Scientist: The target is a DUF732 domain-containing protein from Oscillatoriales, possibly just one domain of it: MLKTSLACLSTSLVLCSLTPAYAQEFDTVLQELLTPEELQIHQQVGSQQAQQLGQNACNALAAGSSVEDFATEVAESLAQENLPQAQLQARGLYSGKVIAVGVALFCPDRFSQLQGL

The starting binder is a nanobody, numbered sequentially along its chain: QVQLQESGGGLVQPGGSLRLSCTASESLLSMIVVGWYRQISGKERELVARISRSGSITDYSDSVKGRFTITRDNTKNTVYLQMNSLKRGDTAVYYCNALHLYRDTIRDIWGQGTQVTVSS

Folding the sequences together gives this model.
């Protein structure tokens, strides 16, 4: 199984990281939302990369991007990995849940921007 | 339907204190974040304080740091906002908000608001 690198949207080469408390709470909440198939995807992607996607979503919303534009960027990045269609769809659903949890925990004041979808 | 009930608002002199309560109709363990927001007349609603489900994450707006404290009591399904050293600029309607984890979704739930008025 290939690990998908969910790159930080920052131009910095420094890894984006969270305090242990944020990281642990993020992972616990995310796993409560995931289906068994999505949990398998999460094990391959890894908690750090998932947290980075959540943080990237908050950064994009803070910079004025719509949630639709950010979701499109994520979908385009996934499409470049040449995955079978079923795997691509499952990765898309997983990524959407990662984004929702990330916004809920990292920037909850922006959560209403997700509900417009 | 999950409901949030605020209480504890009222009239207080500058320098005084109030404690707001937000009681959920379901377990707080299903609320991944609970926060207090306020709407000053003529302005957009703004974050005041928030606390995560575990209590390990708390954040405050700069305007209230050191004066306000958010806490939770899971046995009473209640989140509190202790407001000390109140200023006239703290006058607002205070709203409780919860991000409710329900099945495979997260839902945004708001209380009805409670008025806080700081005046001599």
């Amino acid at each position: 199984m290939l690990k998908t690198s969910l790159a930080c949207l920052s131009t910095s080469l420094v890894l984006c990281s969270l305090t242990p408390a944020y990281a642990q709470e993020f992972d616990t909440v995310l796993q409560e939302l995931l289906t068994p198939e999505e949990l398998q995807i999460h094990q391959q992607v890894g908690s750090q990369q998932a947290q980075q996607l959540g943080q990237n979503a908050c950064n994009a919303l803070a910079a004025g991007s719509s949630v639709e534009d950010f979701a499109t960027e994520v979908a385009e990045s996934l499409a470049q990995e040449n995955l079978p269609q079923a795997q691509l769809q499952a990765r898309g659903l997983y990524s959407g849940k990662v984004i929702a949890v990330g916004v809920a925990l990292f920037c909850p004041d922006r959560f209403s921007q997700l509900q417009g979808l | 339907q999950v409901q949030l009930q605020e209480s504890g608002g009222g009239l207080v002199q500058p320098g005084g204190s109030l404690r707001l309560s937000c009681t959920a109709s379901e377990s707080l363990l299903s609320m991944i974040v609970v926060g207090w927001y306020r709407q000053i007349s003529g302005k957009e609603r703004e974050l005041v304080a928030r606390i995560s489900r575990s209590g390990s994450i708390t954040d405050y707006s700069d305007s209230v740091k050191g004066r306000f404290t958010i806490t939770r009591d899971n046995t009473k399904n209640t989140v509190y906002l202790q407001m000390n050293s109140l200023k006239r600029g703290d006058t607002a309607v205070y709203y409780c908000n919860a991000l409710h984890l329900y099945r495979d979704t997260i839902r945004d739930i708001w209380g009805q608001g409670t008025q806080v008025t700081v005046s001599s």

How does it sit on the target?

Colleague: All structures and outcomes here are computed, with no experiments behind them. In the binder's CDR2 loop, Ser52, Ser54, Ser56 and the backbone of Arg53 and Ser54 hydrogen-bond to target Glu25, while Arg53 forms a salt bridge with target Glu32. Binder Arg50, Ile57 and Asp59 meet target Tyr22. In CDR1, Ile32 rests on target Val29. In CDR3, Leu99, Leu101, Ile106 and Asp108 cover a largely hydrophobic surface that includes target Leu33, Ala104 and Phe111.

Scientist: As a first step, does histidine in place of the binder's Leu99 damage the interface?

Colleague: Yes, predicted binding suffers badly. Leucine lies against target Ala104 and Phe111, and histidine keeps both neighbours and adds Pro108. A flat, polar ring probably suits this nonpolar patch less well, despite the extra contact.

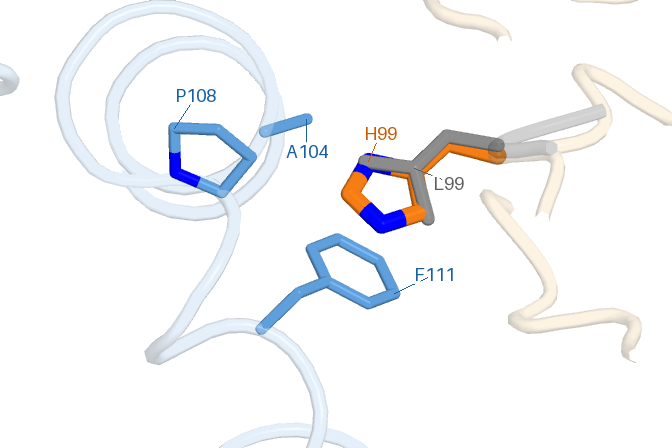
Histidine (orange) in place of binder Leu99 (gray), with target Ala104, Pro108 and Phe111 in blue. Here and below, any dashes link polar atoms that lie close in one sampled model; a bond that most other predictions lack is treated as absent in the text.

Scientist: Would alanine in place of Arg53 make the binder better?

Colleague: Probably not; it is predicted to be far worse. The backbone still hydrogen-bonds to target Glu25, but the salt bridge to target Glu32 disappears, which suggests that this charge pair matters.

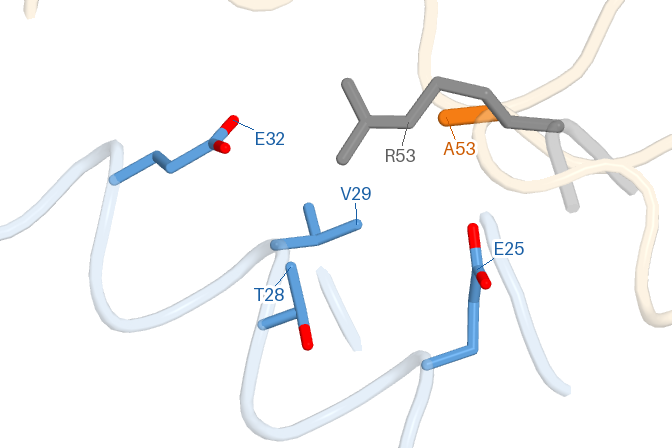
Alanine in place of Arg53, with target Glu25 and Glu32.

Scientist: Does tryptophan in place of Leu101 outperform the best design so far?

Colleague: No, the predictions put them on par, so leucine stays. Leucine touches target Glu32 and Leu33, whereas tryptophan touches Leu33 and Lys97. Binder Ile32 gains target Leu105 while binder Ile106 loses target Leu33, so the changes may cancel.

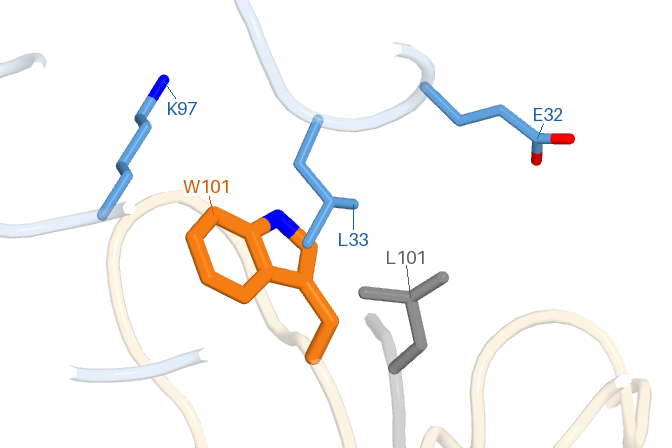
Tryptophan in place of Leu101, with target Glu32, Leu33 and Lys97.

Scientist: Which way does binding move with threonine in place of Ile57, in CDR2?

Colleague: Downward, in the prediction. Threonine keeps the contact with target Tyr22 and adds Ala21, but binder Ser56 loses its hydrogen bond to target Glu25. A smaller, more polar side chain may cover the tyrosine ring less well.

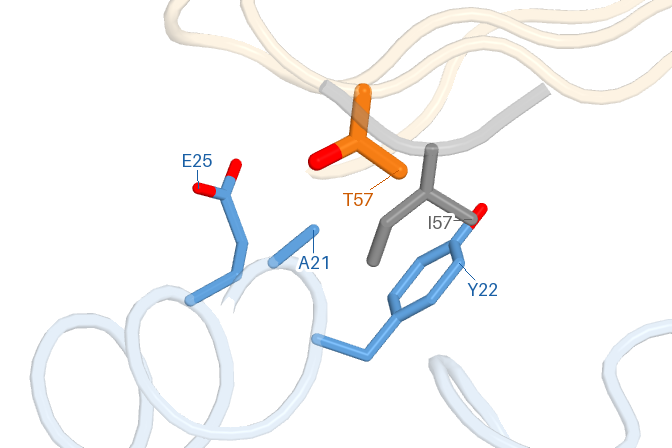
Threonine in place of Ile57, with target Ala21, Tyr22 and Glu25.

Scientist: Take proline in place of Ile32, glycine in place of Ser52 and tyrosine in place of Ile106 together. Do they damage the interface?

Colleague: Yes, predicted binding suffers greatly. The original residues touch target Val29, Glu25 and the patch around Val101, respectively. The variant cannot be placed reliably on the target, so there are no new contacts to interpret, and no single substitution can be blamed.

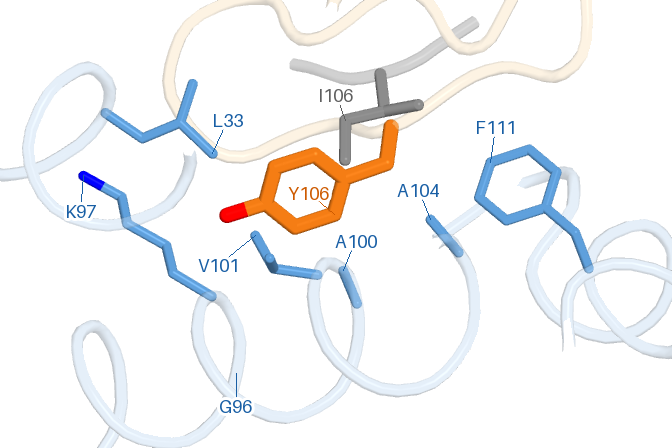
Tyrosine in place of Ile106, with target Leu33, Ala100, Val101 and Phe111.

Scientist: Would serine in place of Arg53 improve the binder?

Colleague: Probably not; it looks far worse in the model. Serine keeps the backbone hydrogen bond to target Glu25 and adds its own, but that apparently cannot replace the salt bridge to target Glu32.

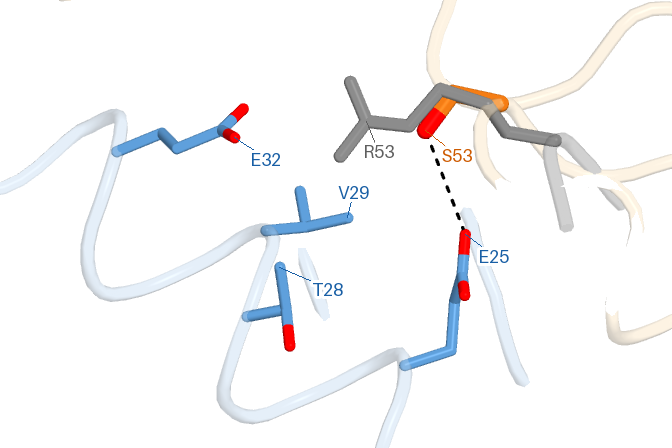
Serine in place of Arg53, with target Glu25 and Glu32.

Scientist: Is it fair to say that methionine in place of Ser56 beats the best design so far?

Colleague: No, predicted binding is about level, and serine stays. Methionine trades the hydrogen bond to target Glu25 for contact with target Ala21, so this particular bond seems replaceable.

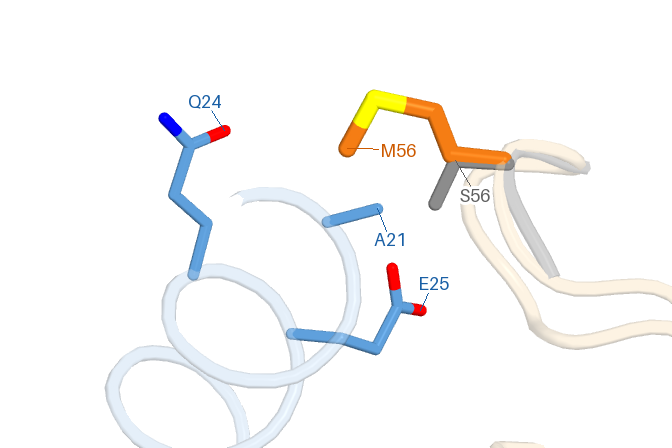
Methionine in place of Ser56, with target Ala21, Gln24 and Glu25.

Scientist: In which direction, if any, does glutamate in place of Ile57 take binding?

Colleague: Downward: predicted binding deteriorates. Like threonine, glutamate touches target Ala21 as well as Tyr22 and costs binder Ser56 its bond to target Glu25. The previous step gives up that bond harmlessly, so losing the hydrophobic isoleucine may be the larger problem.

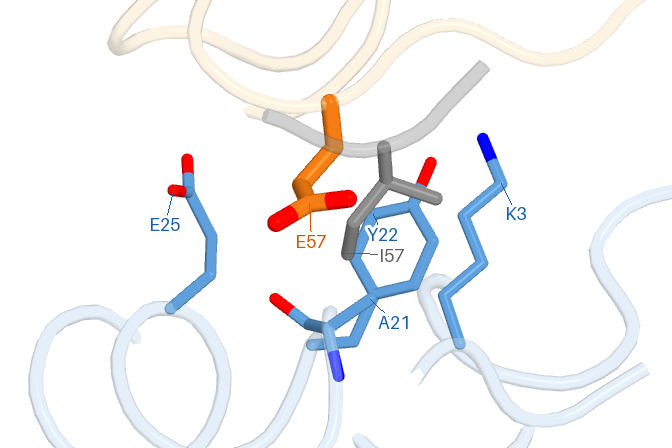
Glutamate in place of Ile57, with target Lys3, Ala21, Tyr22 and Glu25.

Scientist: Does glycine in place of Leu101 harm the interface?

Colleague: Yes, binding is expected to suffer. Leucine rests on target Glu32 and Leu33, while glycine only grazes Leu33. Binder Ile32 and Asp104 pick up target Leu105 and Lys97, but binder Ser56 and Asp59 lose their hydrogen bonds. Since tryptophan is tolerated, this position seems to need some bulk.

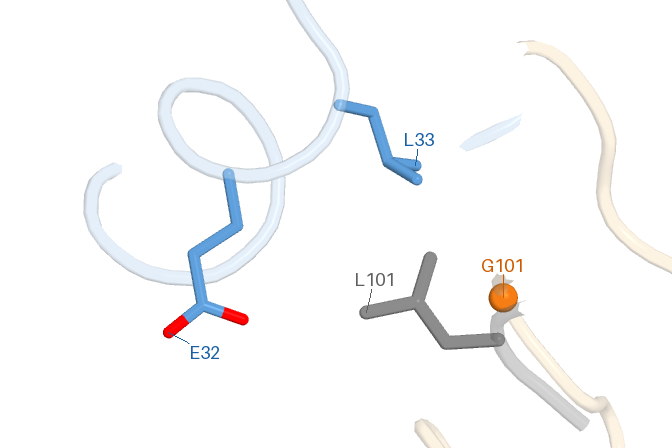
Glycine in place of Leu101, with target Glu32 and Leu33.

Scientist: Would isoleucine in place of Thr58 make the binder better?

Colleague: Probably, yes. Predicted binding improves, and this becomes the best design so far, on which the next step builds. Neither residue at this CDR2 position makes lasting contact with the target, so the contacts do not explain the gain.

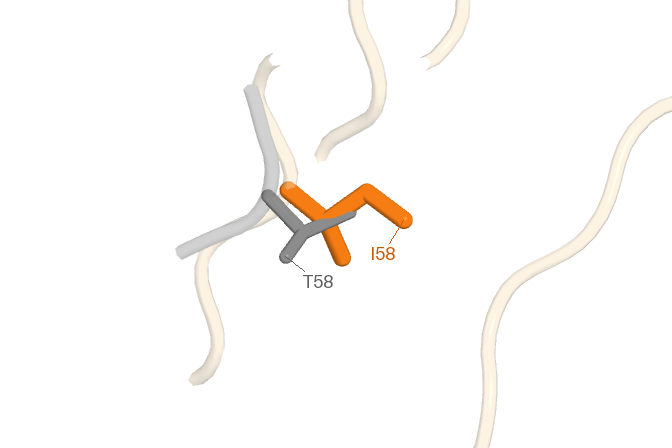
Isoleucine in place of Thr58, with no target residue near enough to show.

Scientist: Does glutamate in place of Arg50, in CDR2, outperform that design?

Colleague: No, it is predicted to fall far short. Arginine hydrogen-bonds to target Tyr22 and the Leu105 backbone and lies against Pro108. Glutamate instead pairs with target Arg110, and the binder shifts, its Leu99 leaving target Phe111 and its Ile106 leaving target Val101. The reversed charge may draw the binder into a poorer fit.

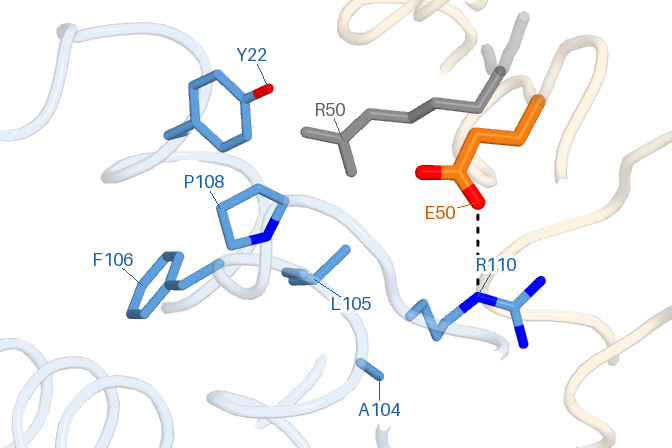
Glutamate in place of Arg50, with target Tyr22, Leu105, Pro108 and Arg110.

Scientist: Which way does binding go with aspartate in place of Ser54?

Colleague: Downward, as modelled. The backbone bond to target Glu25 survives, but the serine hydroxyl's bond gives way to a negative charge beside that glutamate, where repulsion is likely. Binder Ile57 also loses target Ala21, and binder Asp59 loses its bond to target Tyr22.

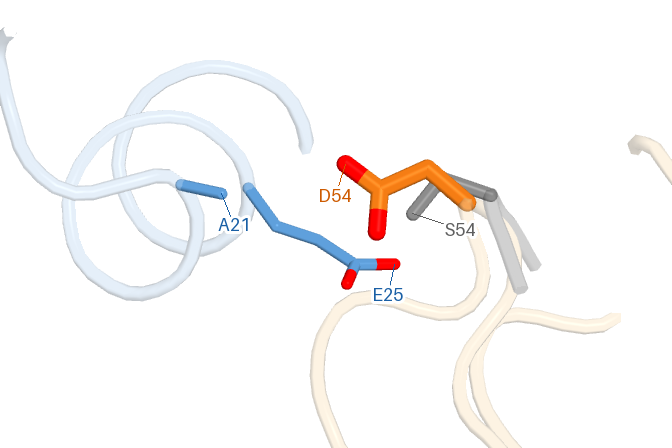
Aspartate in place of Ser54, with target Ala21 and Glu25.

Scientist: Does glutamate in place of Arg53 damage the interface?

Colleague: Yes, predicted binding drops sharply. The backbone bond remains, but an acid now sits near target Glu25 and Glu32. Alanine, serine and glutamate all remove the salt bridge and all fare far worse, which points to that loss as the shared cause.

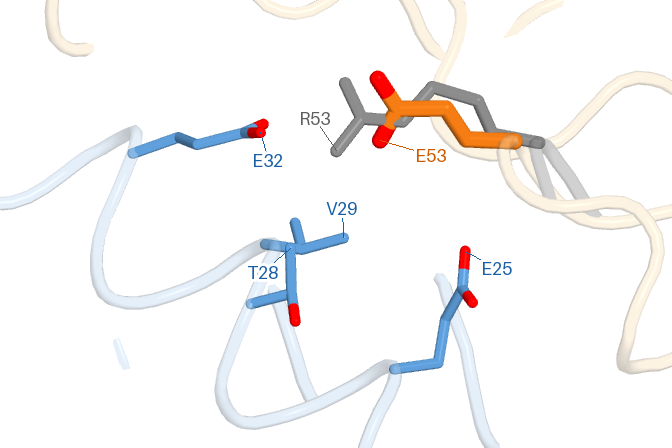
Glutamate in place of Arg53, with target Glu25 and Glu32.

Scientist: Would leucine in place of Ile32, threonine in place of Ser52 and asparagine in place of Asp104 make a better binder?

Colleague: Probably not; the prediction is worse. Leucine still meets target Val29, and position 104 in CDR3 stays at the fringe of the interface. Threonine loses serine's hydrogen bond to target Glu25, and the backbone bonds from binder Arg53 and Ser54 go too. Its extra methyl may disturb the loop, though this step cannot separate the substitutions.

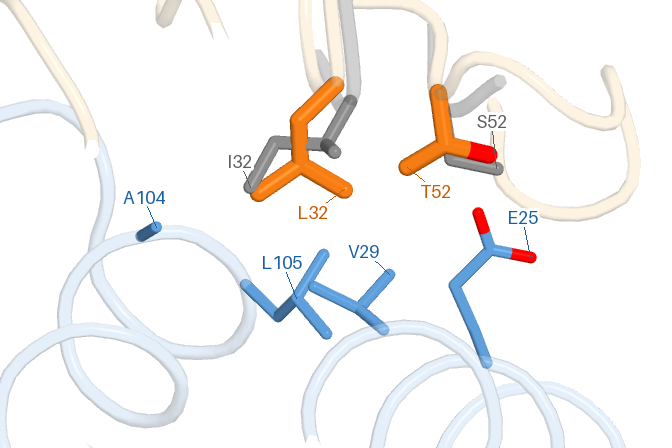
Leucine in place of Ile32 and threonine in place of Ser52, with target Glu25, Val29 and Leu105.

Scientist: Does lysine in place of Arg103, in CDR3, beat the best design so far?

Colleague: No, predicted performance is on par, so arginine stays. Arginine only brushes target Glu32 and Leu33, and lysine only Leu33. Although binder Ile57 loses target Ala21, swapping one positive side chain for another at the edge seems to matter little.

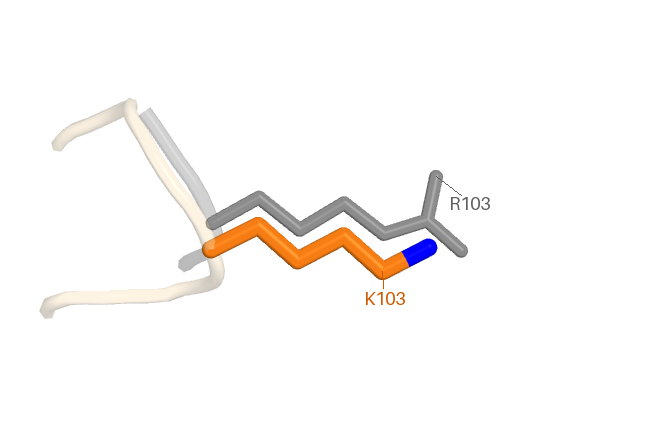
Lysine in place of Arg103, with no target residue near enough to show.

Scientist: What is the direction of any change with glutamate in place of Asp108?

Colleague: Upward: predicted binding improves, and glutamate joins Ile58 in the best design so far. Both acids lie against target Phe111. Elsewhere, binder Ser52 and Leu101 gain packing with target Glu25 and Glu32, respectively, so the longer side chain may help indirectly by adjusting the fit.

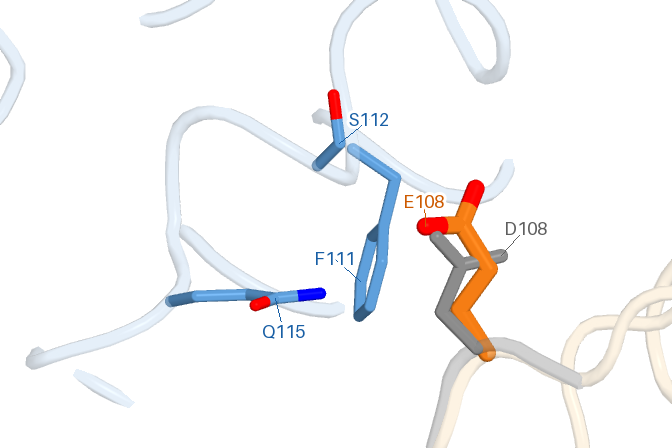
Glutamate in place of Asp108, with target Phe111, Ser112 and Gln115.

Scientist: Do methionine in place of Val33, glycine in place of Arg50 and arginine in place of His100 together harm the interface?

Colleague: No, they are predicted to benefit binding, and all are carried forward. In CDR1, methionine settles against target Leu105 and Pro108, which valine hardly reaches. Glycine gives up all of Arg50's contacts, and position 100 in CDR3 has no consistent contact either way. Binder Ile32 and Ile57 also gain target Leu105, while binder Asp59 loses its bond to target Tyr22. Methionine may fill space that Arg50 vacates, exchanging polar contacts for hydrophobic ones, but no substitution can be credited alone.

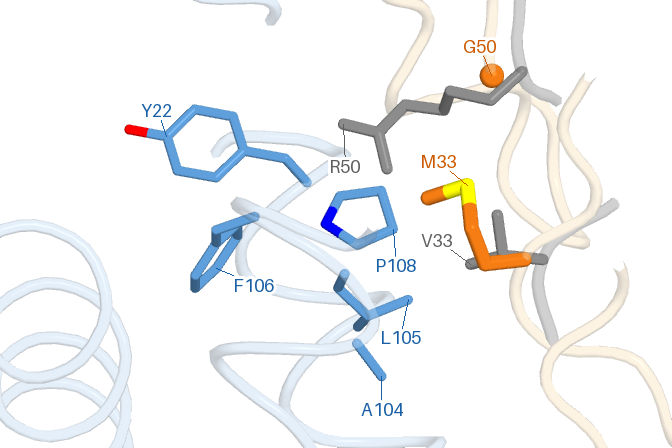
Glycine in place of Arg50 and methionine in place of Val33, with target Tyr22, Leu105 and Pro108.

Scientist: Would methionine in place of Ile32, phenylalanine in place of Ser52 and glutamate in place of Asp104 improve on that?

Colleague: Probably not; predicted binding is far worse. Methionine adds target Ala104 to Val29 and Leu105, and glutamate turns a glancing contact with target Lys97 into a salt bridge. Phenylalanine presses on target Tyr22, Glu25 and Leu105, but serine's bond to Glu25 is gone, as are the backbone bonds from binder Arg53 and Ser54. Binder Met33 also loses target Leu105. As with threonine, crowding at position 52 is plausible but not isolated.

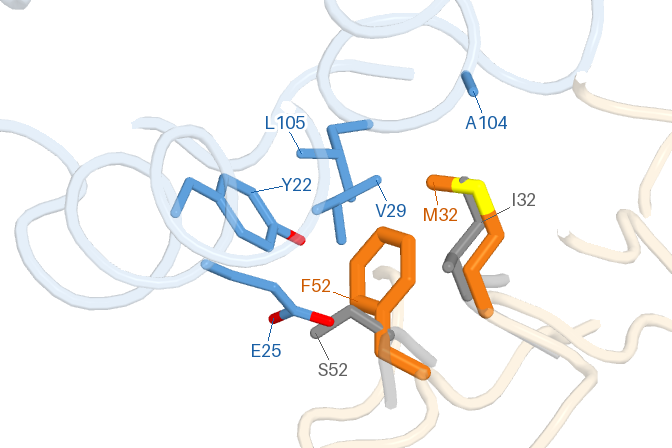
Methionine in place of Ile32 and phenylalanine in place of Ser52, with target Tyr22, Glu25, Val29 and Leu105.

Scientist: Which design is best overall?

Colleague: The one carrying Met33, Gly50, Ile58, Arg100 and Glu108. Its interface is modelled with confidence, and it is predicted to bind far better than the start. Its sequence is: QVQLQESGGGLVQPGGSLRLSCTASESLLSMIMVGWYRQISGKERELVAGISRSGSIIDYSDSVKGRFTITRDNTKNTVYLQMNSLKRGDTAVYYCNALRLYRDTIREIWGQGTQVTVSS

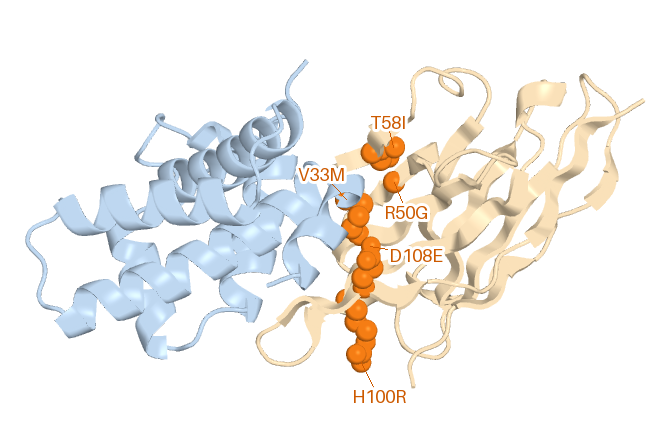
The final complex, with the target pale blue, the binder pale orange and side chains that differ from the start as orange spheres.

Scientist: So what does this target want from a binder?

Colleague: The predictions favor a CDR2 that complements the target's acids, with Arg53 pairing with target Glu32 and small hydrogen-bond donors at 52 and 54 around target Glu25. Position 56 is more forgiving.

They also favor hydrophobic cover: binder Ile57 on target Tyr22, binder Leu99 on target Ala104 and Phe111, and a bulky side chain at binder position 101. Binder Ile32 and Ile106 add to that cover, though neither is changed alone. Binder Met33 on target Leu105 and Pro108 is favored together with Gly50 and Arg100, while the binder's Ile58 and Glu108 each help for less clear reasons.

They argue against acids at binder positions 50, 53, 54 and 57, histidine at 99, threonine at 57 and glycine at 101. More tentatively, they discourage anything larger than serine at 52, where extra bulk accompanies the loss of the loop's backbone bonds to target Glu25.